The target is a bacterial DUF3870 domain-containing protein.

Target sequence: MEGINTIFIAGHARLPQGMAAKSMFETLTVTAEVDRKYGVIIDASCTLATEHGREFIGHLLKGFSVKDDVEKMTQVIQEHYRGKATNALTAAIKDLEVQYKGI

Starting minibinder: SLTRAQAIRLLMDFLARRPHRLDPELGRAYDEFQRAVEAGDVAAMRRALRKMAKNPNVRSLAKFVEAIVQ

Modelled complex:
Amino acid sequence: MEGINTIFIAGHARLPQGMAAKSMFETLTVTAEVDRKYGVIIDASCTLATEHGREFIGHLLKGFSVKDDVEKMTQVIQEHYRGKATNALTAAIKDLEVQYKGI
Amino acid sequence: SLTRAQAIRLLMDFLARRPHRLDPELGRAYDEFQRAVEAGDVAAMRRALRKMAKNPNVRSLAKFVEAIVQ
């Protein structure tokens, strides 16, 4: 590892769907490579089904800090996504902050 | 690992996605930063980044980039 000292973190959220008799839930994961000191996202991805969606979300998040910018990241997601994916994405992003601060 | 060029690109890409969110003070500091990059003037880059760090929307990123370019 040369240059910046970075870590890889993952945040998770559930996507509840289906009937109550089916206890199957999908999990949405957001991943990020961040610098340790400022928590700045160098690269990011998620478990959306398409490569385009994963790249789009990663592109939106790059440059934000998982330490200081969680609310700003949720606002950016809300501006570009409305609906069920938006809520899961924002919850997973909040979980990224939890994981970063637990280091 | 990130080089100076990669850190600068990260900042410029970040702000390019949000041109309508720049307030005038951030906009002036960013113009100063871009001129410093074109000139290869690291001291001027750092001064501009410190001005940019006054804006909470870019503070962490600007501090990160300054640490790389110094």

Every structure and every effect on binding described here was computed, not measured.

Round 1 was L2V/I68V. Binder L2, in the N-terminal loop, had rested against target I4 and I42, and binder I68, in helix 4, against target I4. The predicted change in binding was an increase, and this variant became the reference, the design on which further edits were built. V2 kept target I42 and made a backbone-to-backbone hydrogen bond with target I4, which V68 still touched. Smaller side chains may have let the chains settle closer, though that bond did not persist in later models.

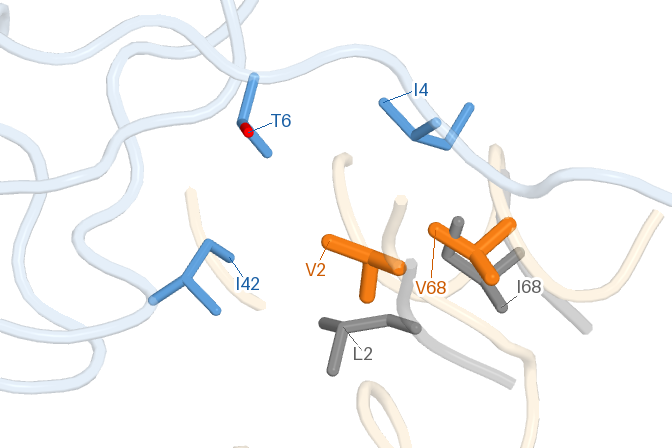
L2V/I68V beside target I4, T6 and I42, with old side chains gray, new ones orange and target residues blue. The close-ups each come from a single predicted structure, whose polar contacts are dashed; the text counts only contacts that most of the models share.

Round 2 tried R4E/L10N/N57Y. In binder helix 1, R4 had grazed target M1 and L10 had lain against target K62 and G63, while the binder's loop residue N57 touched target K72. The predicted grip was far looser, and the variant could not be placed reliably. Making position 10 polar may have spoiled its packing, but any of the edits could have contributed.

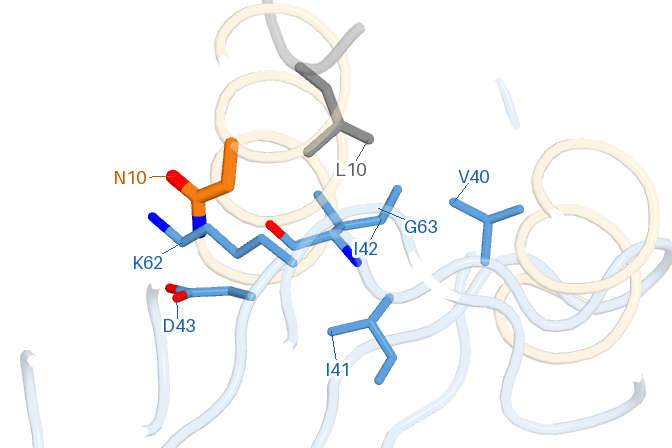
L10N superimposed on the earlier pose, near target I42, K62 and G63.

Round 3 made K63Q/F64R in helix 4. Binder K63 had leaned on target Y38, and binder F64 had covered target I4, D35, Y38, V40 and I42. Built from the reference, this was predicted to be a much weaker binder. No dependable pose emerged, plausibly because a charged arginine suited that largely hydrophobic patch poorly.

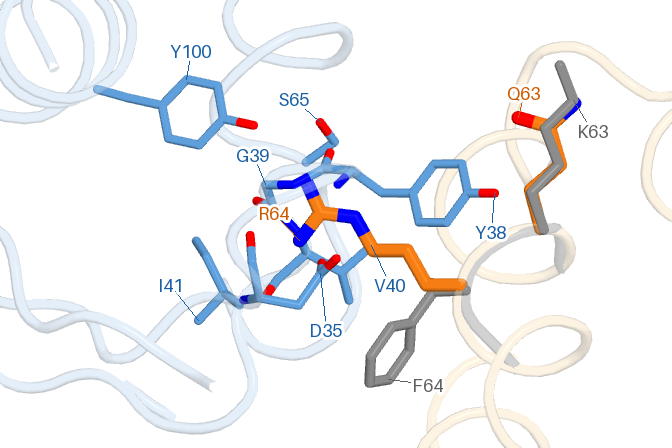
K63Q/F64R overlaid on the earlier pose, near target D35, Y38 and V40.

Round 4, R4M/N57D, returned to the binder residues beside target M1 and K72. These edits left predicted binding about as it was, and the reference stood. M4 had no lasting contact, while D57 formed a salt bridge with target K72. The cost of drawing both charges away from water may have offset their attraction.

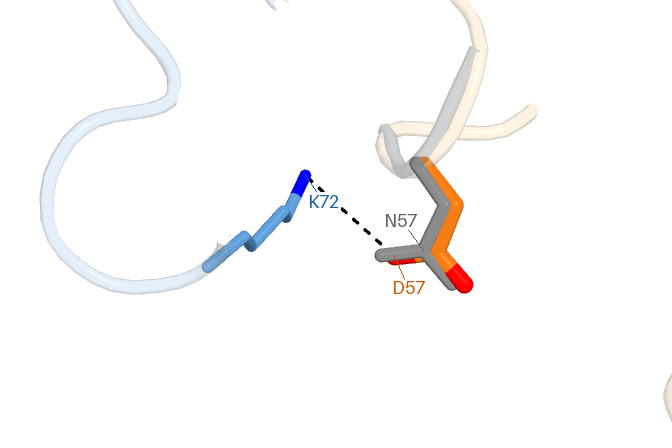
N57D with target K72.

Round 5 was R18N/A67D. The binder's loop residue R18 had hydrogen-bonded to the backbone of target L60 and touched target F64, while A67 in helix 4 only brushed target I4 and Y38. The computed effect was a rise in binding, so both edits entered the reference. N18 merely skimmed target F64 and V76, but D67 gained a salt bridge with target K37, plus a hydrogen bond and packing with target Y38. A carboxylate serving both neighbors probably outweighed the lost arginine contacts, although neither edit was tested alone.

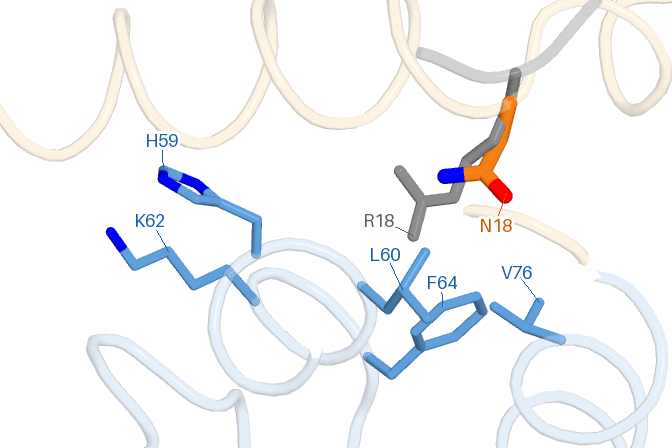
R18N near target L60, F64 and V76.

Round 6 tried F14V/K63Q. Binder F14, in helix 1, had lain across target G63 and F64, and binder K63 against target Y38. The modelled grip was looser than before. Q63 still reached target Y38, but V14 hardly met target K62 and G63, suggesting that valine was too short to replace the ring.

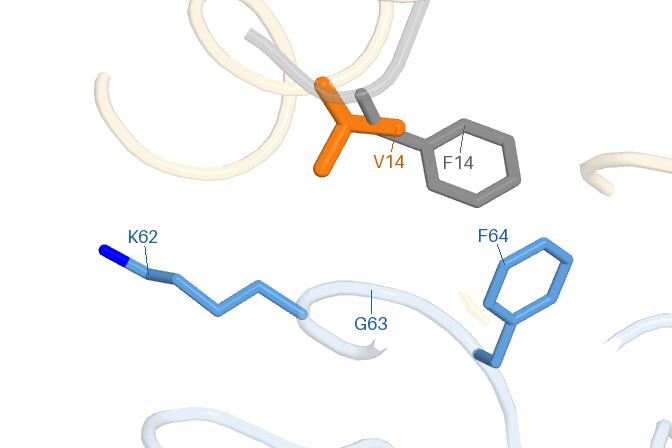
F14V facing target K62, G63 and F64.

Round 7 made V2R/N18E/F64N. Binder V2 had touched target I42, N18 had skimmed target F64 and V76, and binder F64 had covered the target patch around V40. The resulting variant was expected to bind far more weakly than the reference. Its placement was too uncertain to read contacts, but losing hydrophobic side chains beside target I42 was a likely cause.

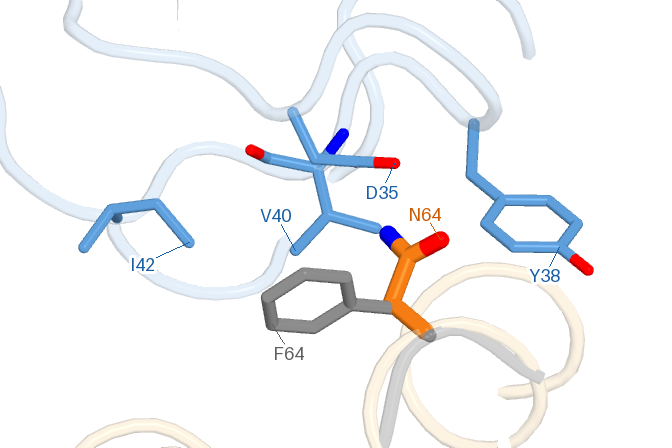
F64N laid over the earlier pose, with target D35, Y38, V40 and I42.

Round 8 was F14Q/R17Y/K63V. Binder R17, in helix 1, had hydrogen-bonded to the backbone of target H59 and K62 while resting on H59. Binder F14 had touched target G63 and F64, and binder K63 target Y38. Together the edits greatly weakened predicted binding. Q14 kept target G63 and V63 kept target Y38, but Y17 found no stable partner. Arginine can donate hydrogen bonds to several carbonyls at once, a job tyrosine presumably could not take over.

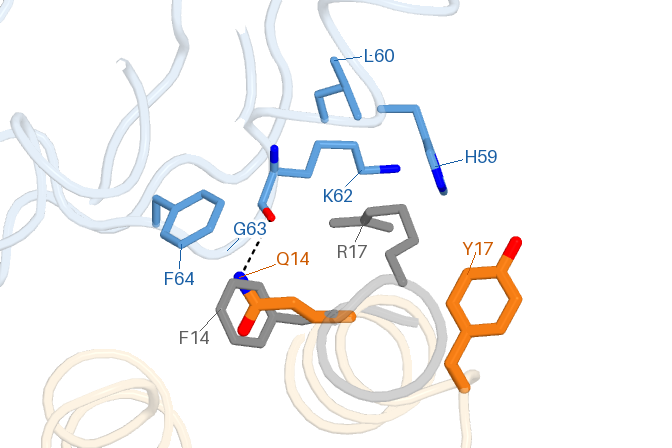
F14Q/R17Y along target H59, K62, G63 and F64.

Round 9 tried V2I/D67N, altering the binder residues that touched target I42 and engaged target K37 and Y38, respectively. The predicted change was a decrease in binding. I2 still met target I42, whereas N67 stayed against target Y38 without the salt bridge or hydrogen bond. Asparagine is about the size of aspartate, so the missing charge was the likelier cause.

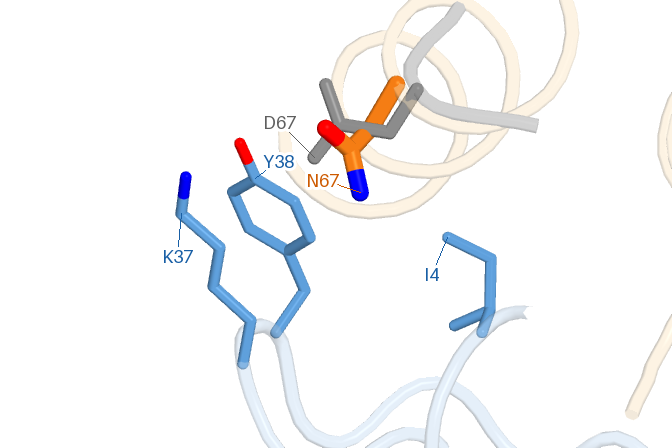
D67N beside target I4, K37 and Y38.

Round 10, F14A/F64D, replaced the binder rings lying on target G63 and F64 and on the target's V40 patch. The computed hold was far looser, with no trustworthy pose. Both edits removed hydrophobic surface, and the new aspartate may also have been repelled by target D35.

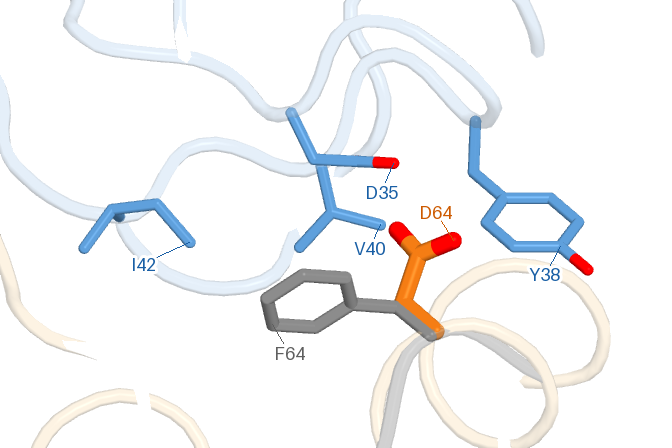
F64D mapped onto the earlier pose, among target D35, Y38, V40 and I42.

Round 11 made F14P/D67N. Binder F14 had covered target G63 and F64, and binder D67 had bonded to target K37 and Y38. Compared with its parent, this was a much weaker binder in the prediction. P14 scarcely reached target K62, N67 kept only its packing on target Y38, and binder R17 lost its hydrogen bonds to the target backbone. Proline may have distorted helix 1, spreading the damage a turn along.

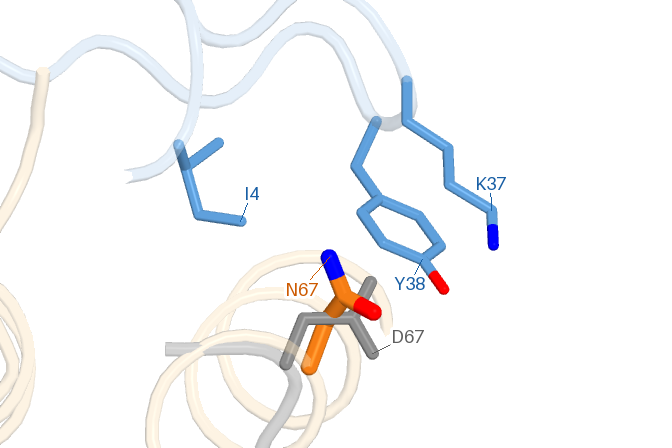
D67N with target K37 and Y38.

Round 12 was F14N/R21Y. Binder F14 had sat on target G63 and F64, and the binder's loop residue R21 on target F64 and K72. The pair left expected binding essentially unchanged and was not kept. N14 touched target G63 and hydrogen-bonded to the backbone of target K62, while Y21 rested on target K72. The new bond, or the tyrosine, may have compensated for the missing phenylalanine.

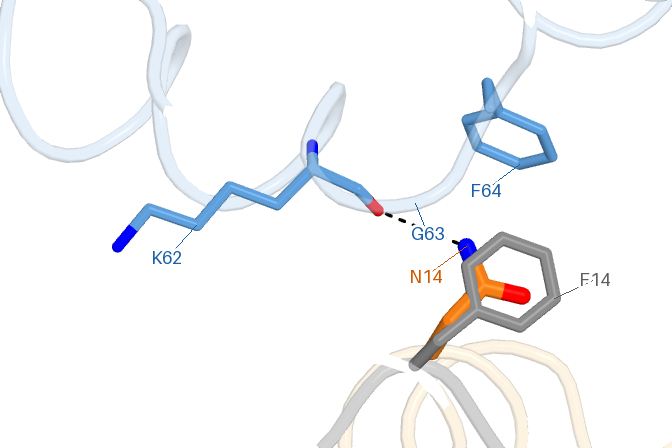
F14N next to target K62, G63 and F64.

Round 13 tried L10M/R17D. Binder L10 had contacted target I42, K62 and G63, and binder R17 the backbone of target H59 and K62. The modelled effect was a drop in binding. M10 retained only target I42, and D17 made no consistent contact. Aspartate cannot donate hydrogen bonds to carbonyls, which probably explained part of the loss.

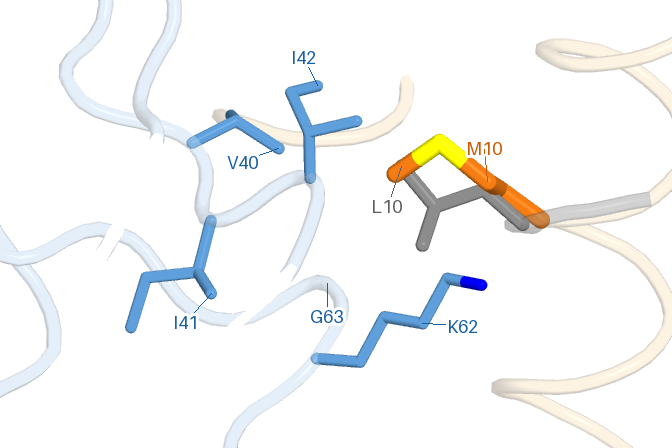
L10M near target I42, K62 and G63.

Round 14 made N18I/R21N/F64L. Binder N18 had brushed target F64 and V76, R21 had touched target F64 and K72, and binder F64 had spanned the target's V40 patch. The predicted grip loosened. I18 and N21 had no settled contacts, and L64 kept target D35, Y38 and V40 but missed I42. Binder P56 gained a backbone hydrogen bond to target K72, apparently too little to repay the lost packing.

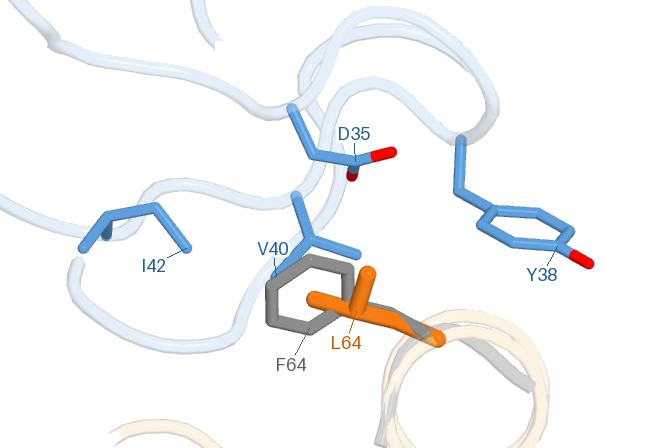
F64L against target D35, Y38, V40 and I42.

Round 15 was R21A/K63Q, at binder positions that had touched target F64 and K72, and target Y38, respectively. This variant was predicted to be neither clearly stronger nor weaker, so the reference stayed. A21 lost its contacts and Q63 kept target Y38, suggesting that neither positive charge was essential.

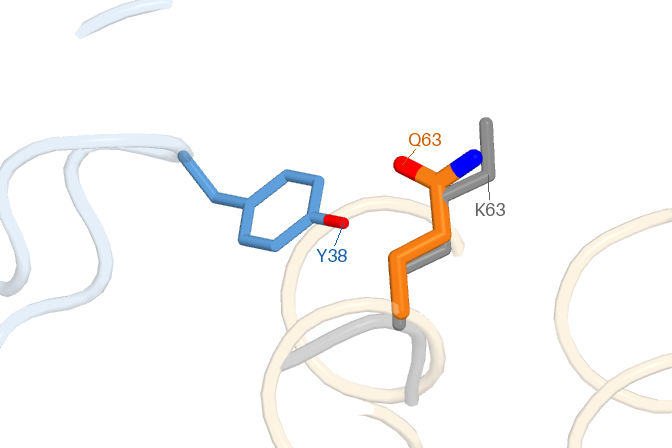
K63Q beside target Y38.

Round 16 tried M12Q/R21Y/K63L. Binder M12, in helix 1, had no regular target contact, R21 had touched target F64 and K72, and K63 target Y38. These edits strengthened predicted binding and were all carried into the reference. Q12 still lacked a steady contact, Y21 lay against target F64, and L63 against target Y38. More hydrophobic partners may have suited those target rings, but the contacts changed little and did not single out an edit.

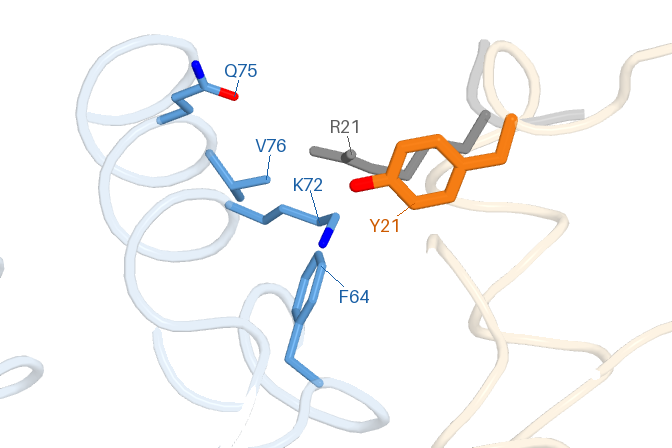
R21Y near target F64, K72, Q75 and V76.

Round 17 made S1W/L10Y/F64L. Binder S1, at the N-terminus, had touched target G3, L10 target K62 and G63, and binder F64 target I4, D35, Y38, V40 and I42. The predicted change was a large decrease in binding. W1 lay on target I4 and I42, and Y10 touched target I42 and K62 and hydrogen-bonded to the I42 backbone. However, L64 missed target I42, binder L61 lost target G63, and binder V68 lost target I4. The bulky new rings may have nudged helix 4 away just as its main anchor shrank.

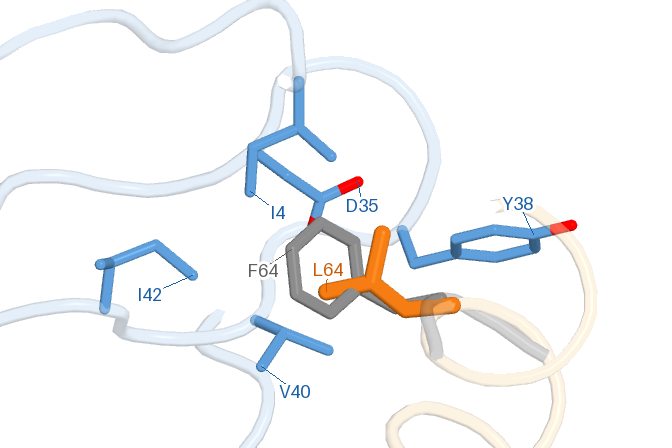
F64L among target I4, D35, Y38, V40 and I42.

The best design overall came from round 16. It carried L2V/M12Q/R18N/R21Y/K63L/A67D/I68V, had a confidently modelled interface, and was predicted to bind far better than the start.

Final sequence: SVTRAQAIRLLQDFLARNPHYLDPELGRAYDEFQRAVEAGDVAAMRRALRKMAKNPNVRSLALFVEDVVQ

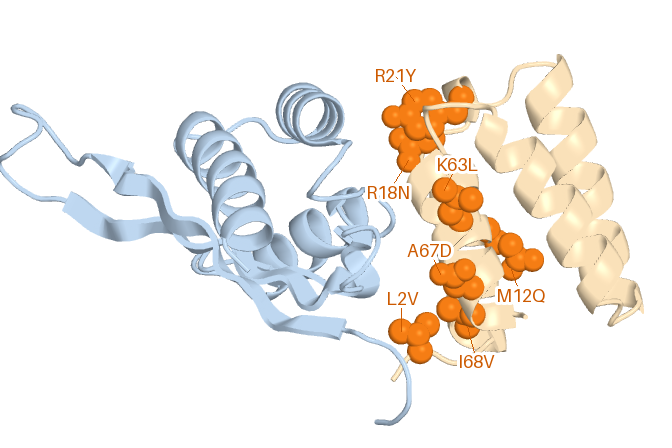
The whole final complex, with the target pale blue, the binder pale orange and side chains that differ from the start as orange spheres.

For this target, the predictions favored phenylalanine at binder position 64, spread over target Y38, V40 and I42, arginine at 17 for the backbone of target H59 and K62, and aspartate at 67 for target K37 and Y38. Around these, they favored valines at binder 2 and 68 near target I42 and I4, and binder L10 and F14 over target G63, though N14 was tolerated alongside Y21. Binder Y21 and L63 suited target F64 and Y38 as part of a combined change.

The things to avoid, all seen only in combination with other edits, were a smaller or charged residue at binder 64, replacing R17, neutralizing D67, proline in helix 1, and bulky rings at binder 1 and 10.